# Tuning a nanobody against a Pseudooceanicola recombinase-type protein

The target is a resolvase/invertase-type recombinase catalytic domain-containing protein from Pseudooceanicola.

Target sequence: MESVIWGYVLTGPGRPSRETQLKVMGYVGADLGNGGTVWEDDLPARATRPQSQLHERNFLLGNLSAGDRVHFASLLCLGVSPQDVDWMLDQLKRKGATVIIHEGIREIDPADDRTGVLEEFEKARRAMHVRRSRAKKRESE

Starting nanobody, numbered sequentially rather than by an antibody scheme: DVQLVESGGGLVQPGGSLRLSCAASESIVSIYAMAWYRQGPGEQRELVAVITSKDYPMYADSVKGRFTISRDNAKNMVYLLMSNLRPEDTAVYYCNRLGGGPWGQGTQVTVSS

In silico complex, binder last:
Amino acid sequence: MESVIWGYVLTGPGRPSRETQLKVMGYVGADLGNGGTVWEDDLPARATRPQSQLHERNFLLGNLSAGDRVHFASLLCLGVSPQDVDWMLDQLKRKGATVIIHEGIREIDPADDRTGVLEEFEKARRAMHVRRSRAKKRESE
Amino acid sequence: DVQLVESGGGLVQPGGSLRLSCAASESIVSIYAMAWYRQGPGEQRELVAVITSKDYPMYADSVKGRFTISRDNAKNMVYLLMSNLRPEDTAVYYCNRLGGGPWGQGTQVTVSS
């Protein structure tokens, strides 16, 4: 069987709109017509939820095969925290799958050192929190 | 309107097997990813198995190694072969295209000694 091109969409704070993410999946040739190769979650209002709340991601991760590629629109779409992303990359490593992030055109082999990726994720996550804190303060003023 | 008719459920002892069938009234089985869902008493409907439009099967962790999804495009049929059944598999089982739509009546599976 030819390697499957998967897409994963994660909407929520700091992440591109669903429409934007789906355009990326269409560009890479993932089947948007409900063919079962694009999976998606929406982060609940409380973004501190455990990684177990990403039911479609976790279903997808459990069903990958060696050589599969999983496409993401941006870095924050990988997960909810650096710890979650580290765990997710471990699952991909065990399956022999590769990550492609389209914002910034980045390919990640989960078998490689991920320190830089996790640091970059945490930086993006902190920047998102600072932006939300500033927006909330302006609303109260 | 697409109609989905599930059948093949029943009462079975732990360790037993059942084969569920899903008949679609229109030619949707060859076009879409098809799925089996289940809903236990007081629970939300949960995804159990998927077969993609390219025949790639996917399963919830709780059923891997015990359930097999398949389809027959010519007959517009989807199947779920369930083996080594457990009491926690007790539920009404539904088929649909992945992502849902109009639901059939489902077929009851009861696993009890």

All structures and binding effects described here are computed predictions, not measurements.

## 1. I28T+S53K

Is the nanobody a worse binder after I28T+S53K than the starting sequence is?

Result: Yes, it is predicted to bind far worse. Binder Ile28 in CDR1 has no lasting contact with the target, while Ser53 in CDR2 rests against target Gly35, their backbones hydrogen-bonded. The variant cannot be placed reliably on the target, so the contacts do not show which swap is responsible.

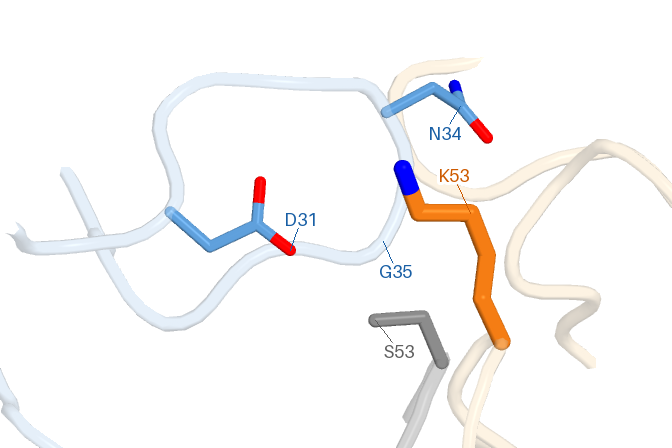
S53K near target Asp31, Asn34 and Gly35, with the old side chain gray, the new one orange and target residues blue. Dashes in these pictures mark polar contacts in a single prediction; the text follows the consensus of the predictions, so the two can differ.

## 2. S53R

In which direction does S53R push binding?

Result: Sharply downward, in the prediction. A long, positive arginine replaces the small serine beside target Gly35, and no dependable binding arrangement emerges. The swap is costly in this sequence, though the contacts do not explain why.

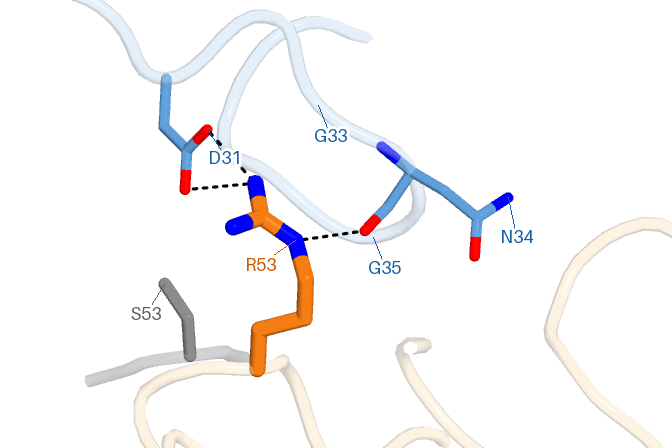
S53R beside target Asp31, Gly33, Asn34 and Gly35.

## 3. Y56V

After Y56V, does binding to the target go down?

Result: No, predicted binding goes up instead. Binder Tyr56 in CDR2 lies against target Val4 and Trp6 and hydrogen-bonds to Ser65 and the Asn63 backbone. The smaller, nonpolar valine keeps only the Trp6 contact, while binder Ser53 gains a hydrogen bond to the target's Gly35 backbone. Tyrosine's polar contacts therefore seem dispensable. This variant becomes the parent sequence, on which further swaps are made.

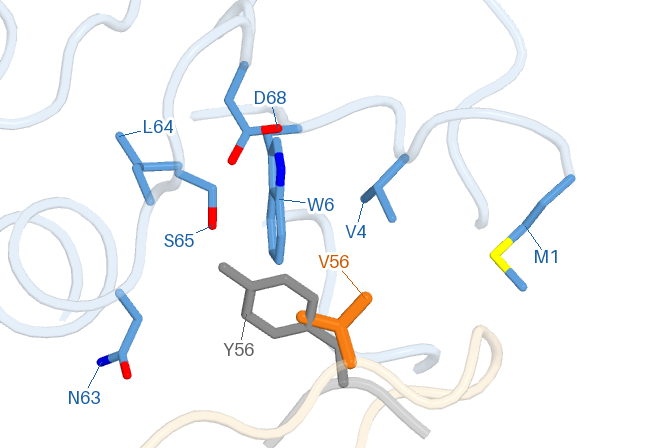
Y56V among target Val4, Trp6, Asn63 and Ser65.

## 4. P57I+L98D

Does P57I+L98D make a worse binder than the parent sequence?

Result: Yes, modelled binding is far worse. Binder Pro57 in CDR2 only grazes target Asn63, while Leu98 in CDR3 leans on target Trp39. The variant has no trustworthy placement. Putting a negative aspartate against an aromatic ring may be costly, but losing proline's backbone restraint could also matter.

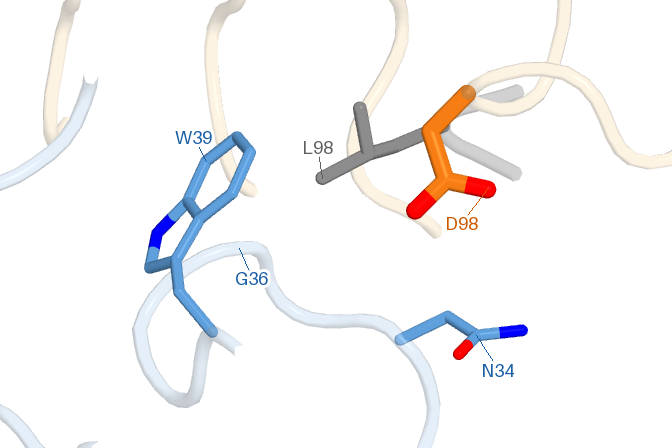
L98D laid onto the parent sequence's pose, near target Asn34, Gly36 and Trp39.

## 5. V50I+P57A

Which way does V50I+P57A move binding?

Result: Far downward, by prediction. In the parent sequence, Val50 in CDR2 touches target Phe59, and Pro57 brushes target Asn63. The variant's contacts are too uncertain to read. Isoleucine may crowd a snug site, or alanine may loosen the loop.

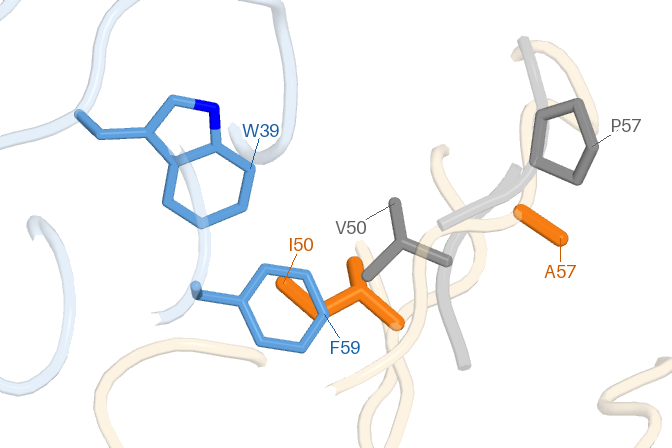
V50I+P57A with target Trp39 and Phe59.

## 6. A33V+L98I

Does binding fall after A33V+L98I?

Result: Yes, computed binding falls steeply. Binder Ala33 in CDR1 sits against target Gly35 and shares a backbone hydrogen bond with Asn34, while binder Leu98 meets target Trp39. No convincing complex emerges after the swaps. Both new side chains branch close to the backbone and might fit poorly, but their effects cannot be separated.

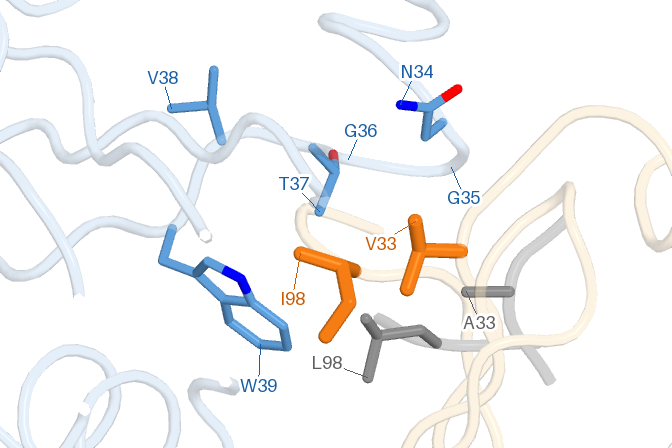
A33V+L98I along the target stretch from Asn34 to Trp39.

## 7. L98H+G99Q

Is binding worse with L98H+G99Q than with the parent sequence?

Result: No, it is predicted to be better. Binder His98 keeps leucine's contact with target Trp39 and adds a hydrogen bond to Glu56. Its CDR3 neighbor Gly99 has no stable partner, whereas Gln99 lies against target Glu56 and hydrogen-bonds to it and to the Glu40 backbone. Elsewhere, binder Ala60 meets target Phe59, and binder Val56 leaves target Trp6.

Hydrogen-bond donors plausibly suit this acidic patch, though neither swap can take sole credit. Both join Y56V in the parent sequence.

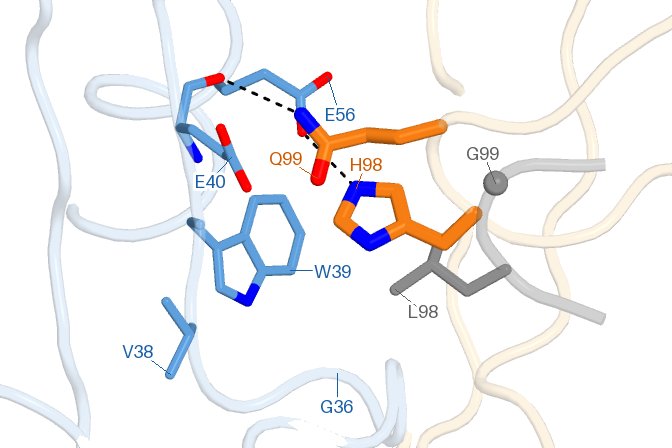
L98H+G99Q near target Trp39, Glu40 and Glu56.

## 8. V50F+Q99K

In which direction does V50F+Q99K push binding?

Result: Strongly downward, as modelled. Binder Phe50 keeps valine's contacts with target Trp39 and Phe59 and also reaches Gly36. Binder Lys99 trades glutamine's hydrogen bonds for salt bridges to target Glu40 and Glu56.

However, binder His98 and Ala60 lose their packing against target Trp39 and Phe59, respectively, and binder Thr52 shifts from target Gly36 to Trp6. The bulky ring may displace its neighbors, or lysine may replace glutamine poorly. New salt bridges do not guarantee a gain.

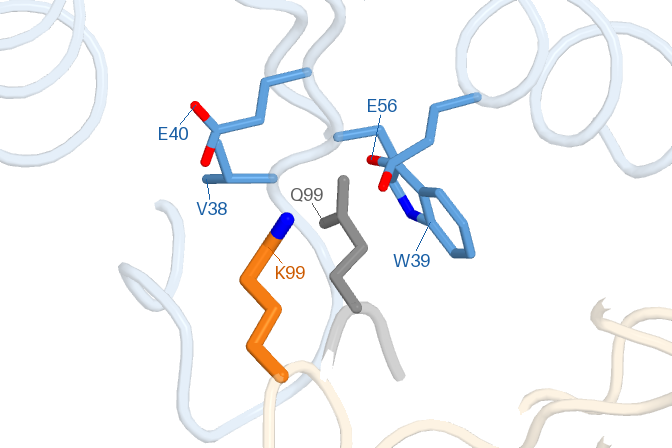
Q99K near target Val38, Trp39, Glu40 and Glu56.

## 9. S53R+V56K

After S53R+V56K, does binding weaken?

Result: No, it is expected to strengthen. Binder Arg53 keeps serine's packing and backbone-to-backbone bond with target Gly35, adding a salt bridge to Asp31 and a hydrogen bond to the Gly33 backbone. Binder Lys56 restores the contact with target Trp6 that valine has lost, perhaps because its long chain can lie along the ring.

S53R alone fares badly in variant 2, so its effect apparently depends on Lys56, the changed CDR3 or both. The two swaps enter the parent sequence.

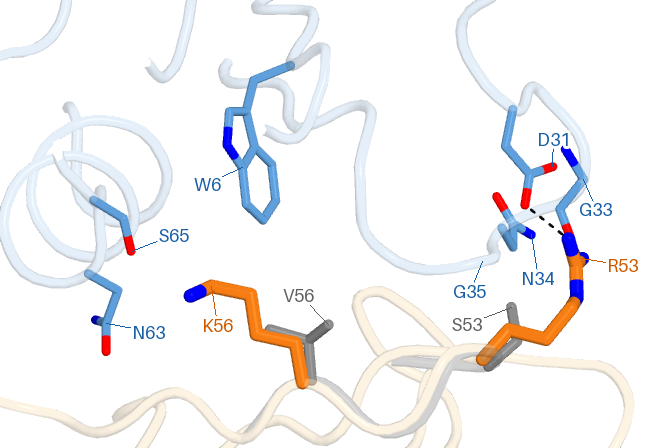
S53R+V56K with target Trp6, Asp31, Gly33 and Gly35.

## 10. R53S+M58I

Does R53S+M58I leave the nanobody binding worse than the parent sequence?

Result: Yes, far worse in the prediction. Binder Ser53 replaces arginine's network with a hydrogen bond to target Asp31. Binder Met58 in CDR2 nestles among target Trp6, Trp39, Phe59, Leu60 and Asn63, and isoleucine keeps all of these but Leu60. Binder Tyr32 and Ala33 also lose their hold on target Asn34 and Gly35. Methionine's flexible reach and the grip on this target loop may both matter.

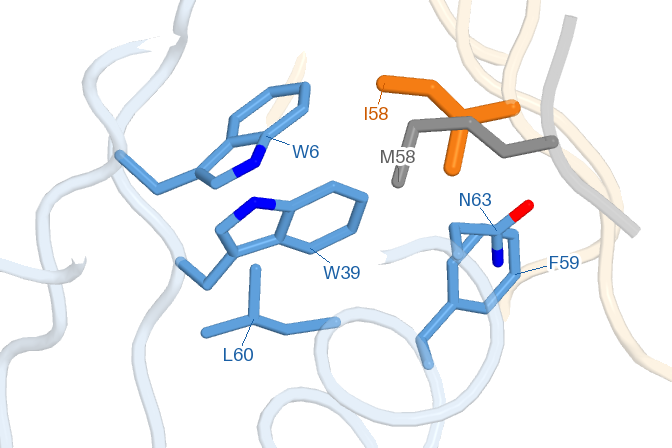
M58I among target Trp6, Trp39, Phe59, Leu60 and Asn63.

## 11. R53K+K56S

Where does R53K+K56S send binding?

Result: A long way down, as computed. Binder Lys53 keeps the salt bridge to target Asp31 but loses Gly33 and Gly35, and the short Ser56 no longer reaches target Trp6. Binder Ala33 loses its bond to target Asn34, while binder Val50 and Thr52 part from target Trp39 and Gly36, respectively. Keeping the charge at position 53 is apparently not enough to hold the interface together.

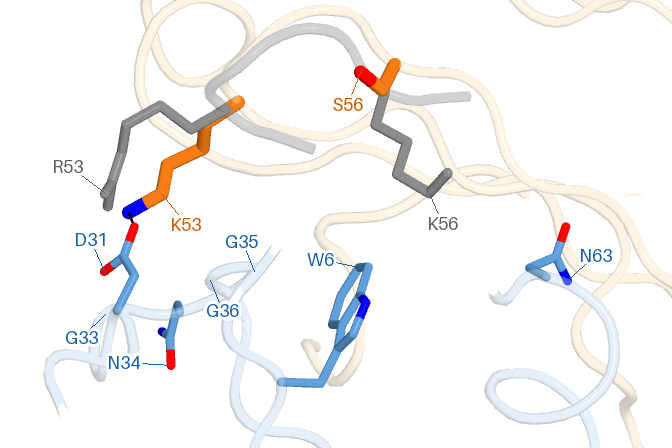
R53K+K56S with target Trp6, Asp31, Gly33 and Gly35.

## 12. Y59N+Q99Y

Does binding go down after Y59N+Q99Y?

Result: No, predicted binding stays about level. Binder position 59 in CDR2 bonds to target Asn63 through its backbone, which asparagine also provides. Binder Tyr99 preserves glutamine's hydrogen bonds to target Glu56 and the Glu40 backbone and adds packing against Trp39 and Glu40. Binder Lys64 also no longer sits near the like-charged target Lys95. These changes bring no clear gain, and the parent sequence stays unchanged.

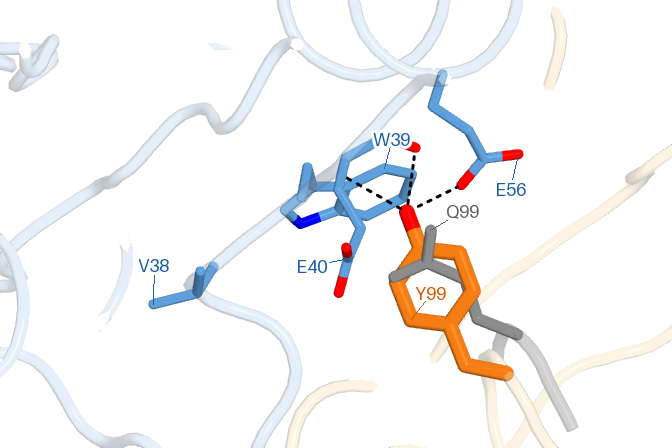
Q99Y beside target Trp39, Glu40 and Glu56.

## 13. Y59S+H98F

Is the Y59S+H98F variant a poorer binder than the parent sequence?

Result: Yes, it is predicted to be much poorer. Binder Tyr59 bonds to target Asn63 and His98 engages target Trp39 and Glu56, but their replacements cannot be located with confidence. Phenylalanine cannot make histidine's hydrogen bond, and its larger ring may fit badly. The serine swap could contribute too.

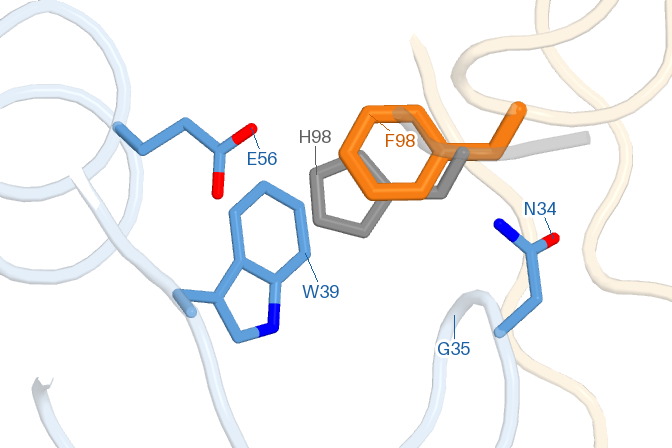
H98F near target Asn34, Gly35, Trp39 and Glu56.

## 14. A33Y+M58I

In which direction does A33Y+M58I move binding?

Result: Steeply downward, in the model, with no credible placement on the target. Binder Ala33 sits close against target Asn34 and Gly35, probably leaving little room for tyrosine. M58I also alters the residue that fills the target's aromatic cluster, as in variant 10, so the blame cannot be assigned.

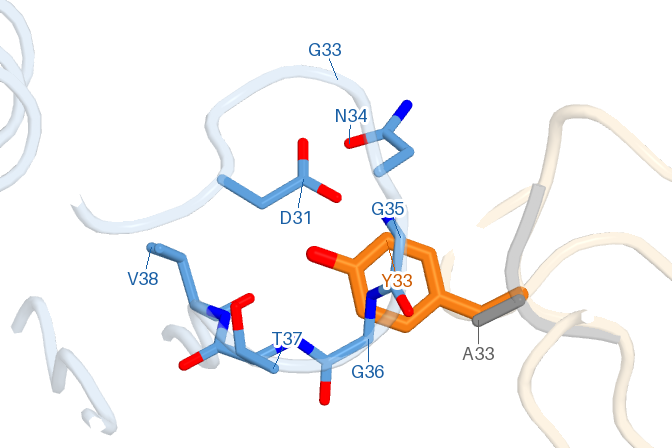
A33Y laid onto the parent sequence's pose, near target Asn34, Gly35, Gly36 and Thr37.

## 15. A33D+H98L

After A33D+H98L, does binding decline?

Result: Yes, computed binding declines. Binder Asp33 touches target Thr37, giving up alanine's bond to Asn34 and contact with Gly35. Binder Leu98 still meets target Trp39 but cannot hydrogen-bond to Glu56. Binder Tyr32 and Thr52 lose their contacts with the target loop, and Arg53 loses its salt bridge. New contacts with target Ala30, Gly35 and Val38 apparently do not compensate.

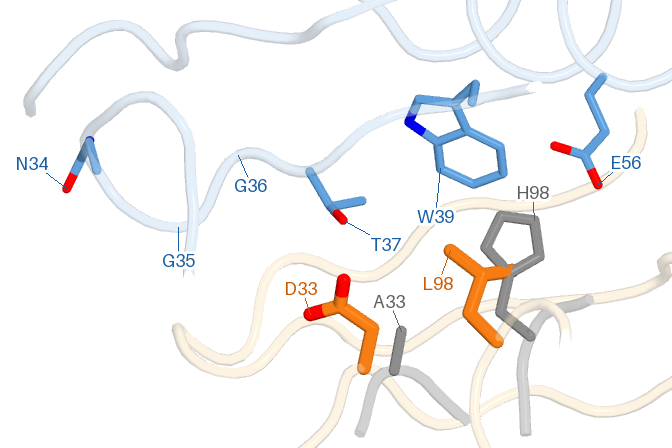
A33D+H98L with target Asn34, Gly35, Thr37, Trp39 and Glu56.

## 16. R53K

Is the nanobody a worse binder after R53K alone than the parent sequence is?

Result: No, it is predicted to bind about the same. Binder Lys53 keeps the packing and backbone bond with target Gly35 but loses arginine's links to Asp31 and Gly33, so those seem dispensable. Variant 11 differs from this one only by K56S, which points to the loss of Lys56 as the cause of that large drop, at least alongside Lys53. The parent sequence keeps Arg53.

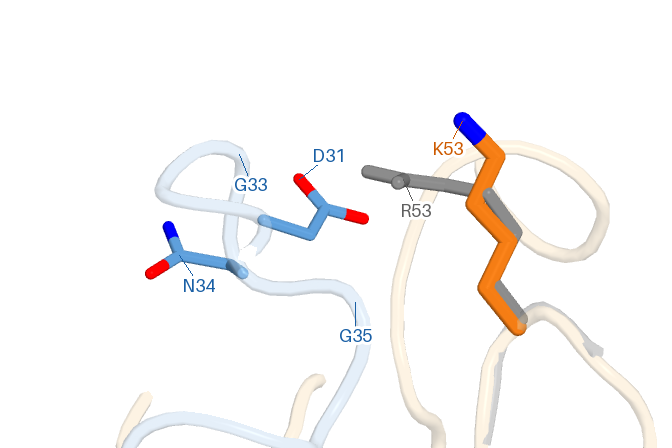
R53K beside target Asp31, Gly33, Asn34 and Gly35.

## What this target wants from a binder

The best design carries S53R+Y56K+L98H+G99Q relative to the start. It is predicted to bind far better, with a confidently modelled interface.

Final sequence: DVQLVESGGGLVQPGGSLRLSCAASESIVSIYAMAWYRQGPGEQRELVAVITRKDKPMYADSVKGRFTISRDNAKNMVYLLMSNLRPEDTAVYYCNRHQGGPWGQGTQVTVSS

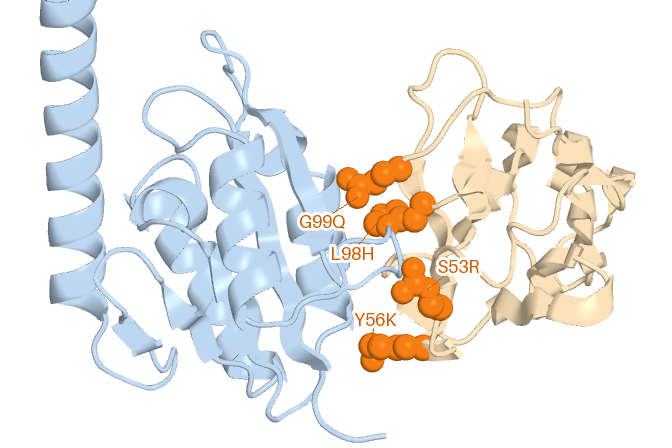
The whole final complex, with the target pale blue, the binder pale orange and the side chains changed from the start as orange spheres.

The predictions favor a hydrophobic center in which binder Leu47, Val50 and Met58 cover target Trp39 and Phe59, with Met58 also reaching Trp6 and Leu60. Along the target loop from Asn34 to Gly36, they favor a close fit by binder Tyr32, a small Ala33, Thr52 and residue 53, secured by backbone hydrogen bonds.

Around that center, they favor lysine at binder position 56 against target Trp6. Arginine and lysine serve about equally at 53, although neither is tolerated in the variants made from the starting sequence. Facing target Glu40 and Glu56, they favor side chains that both pack and donate hydrogen bonds: histidine at 98, and glutamine or tyrosine at 99.

The predictions argue against shortening Lys56 to serine. Less firmly, since these swaps come only in pairs, they discourage enlarging binder Ala33 or Val50, replacing Pro57, putting isoleucine at 58 and making His98 nonpolar. Extra salt bridges appear to be a poor trade when the surrounding packing is lost.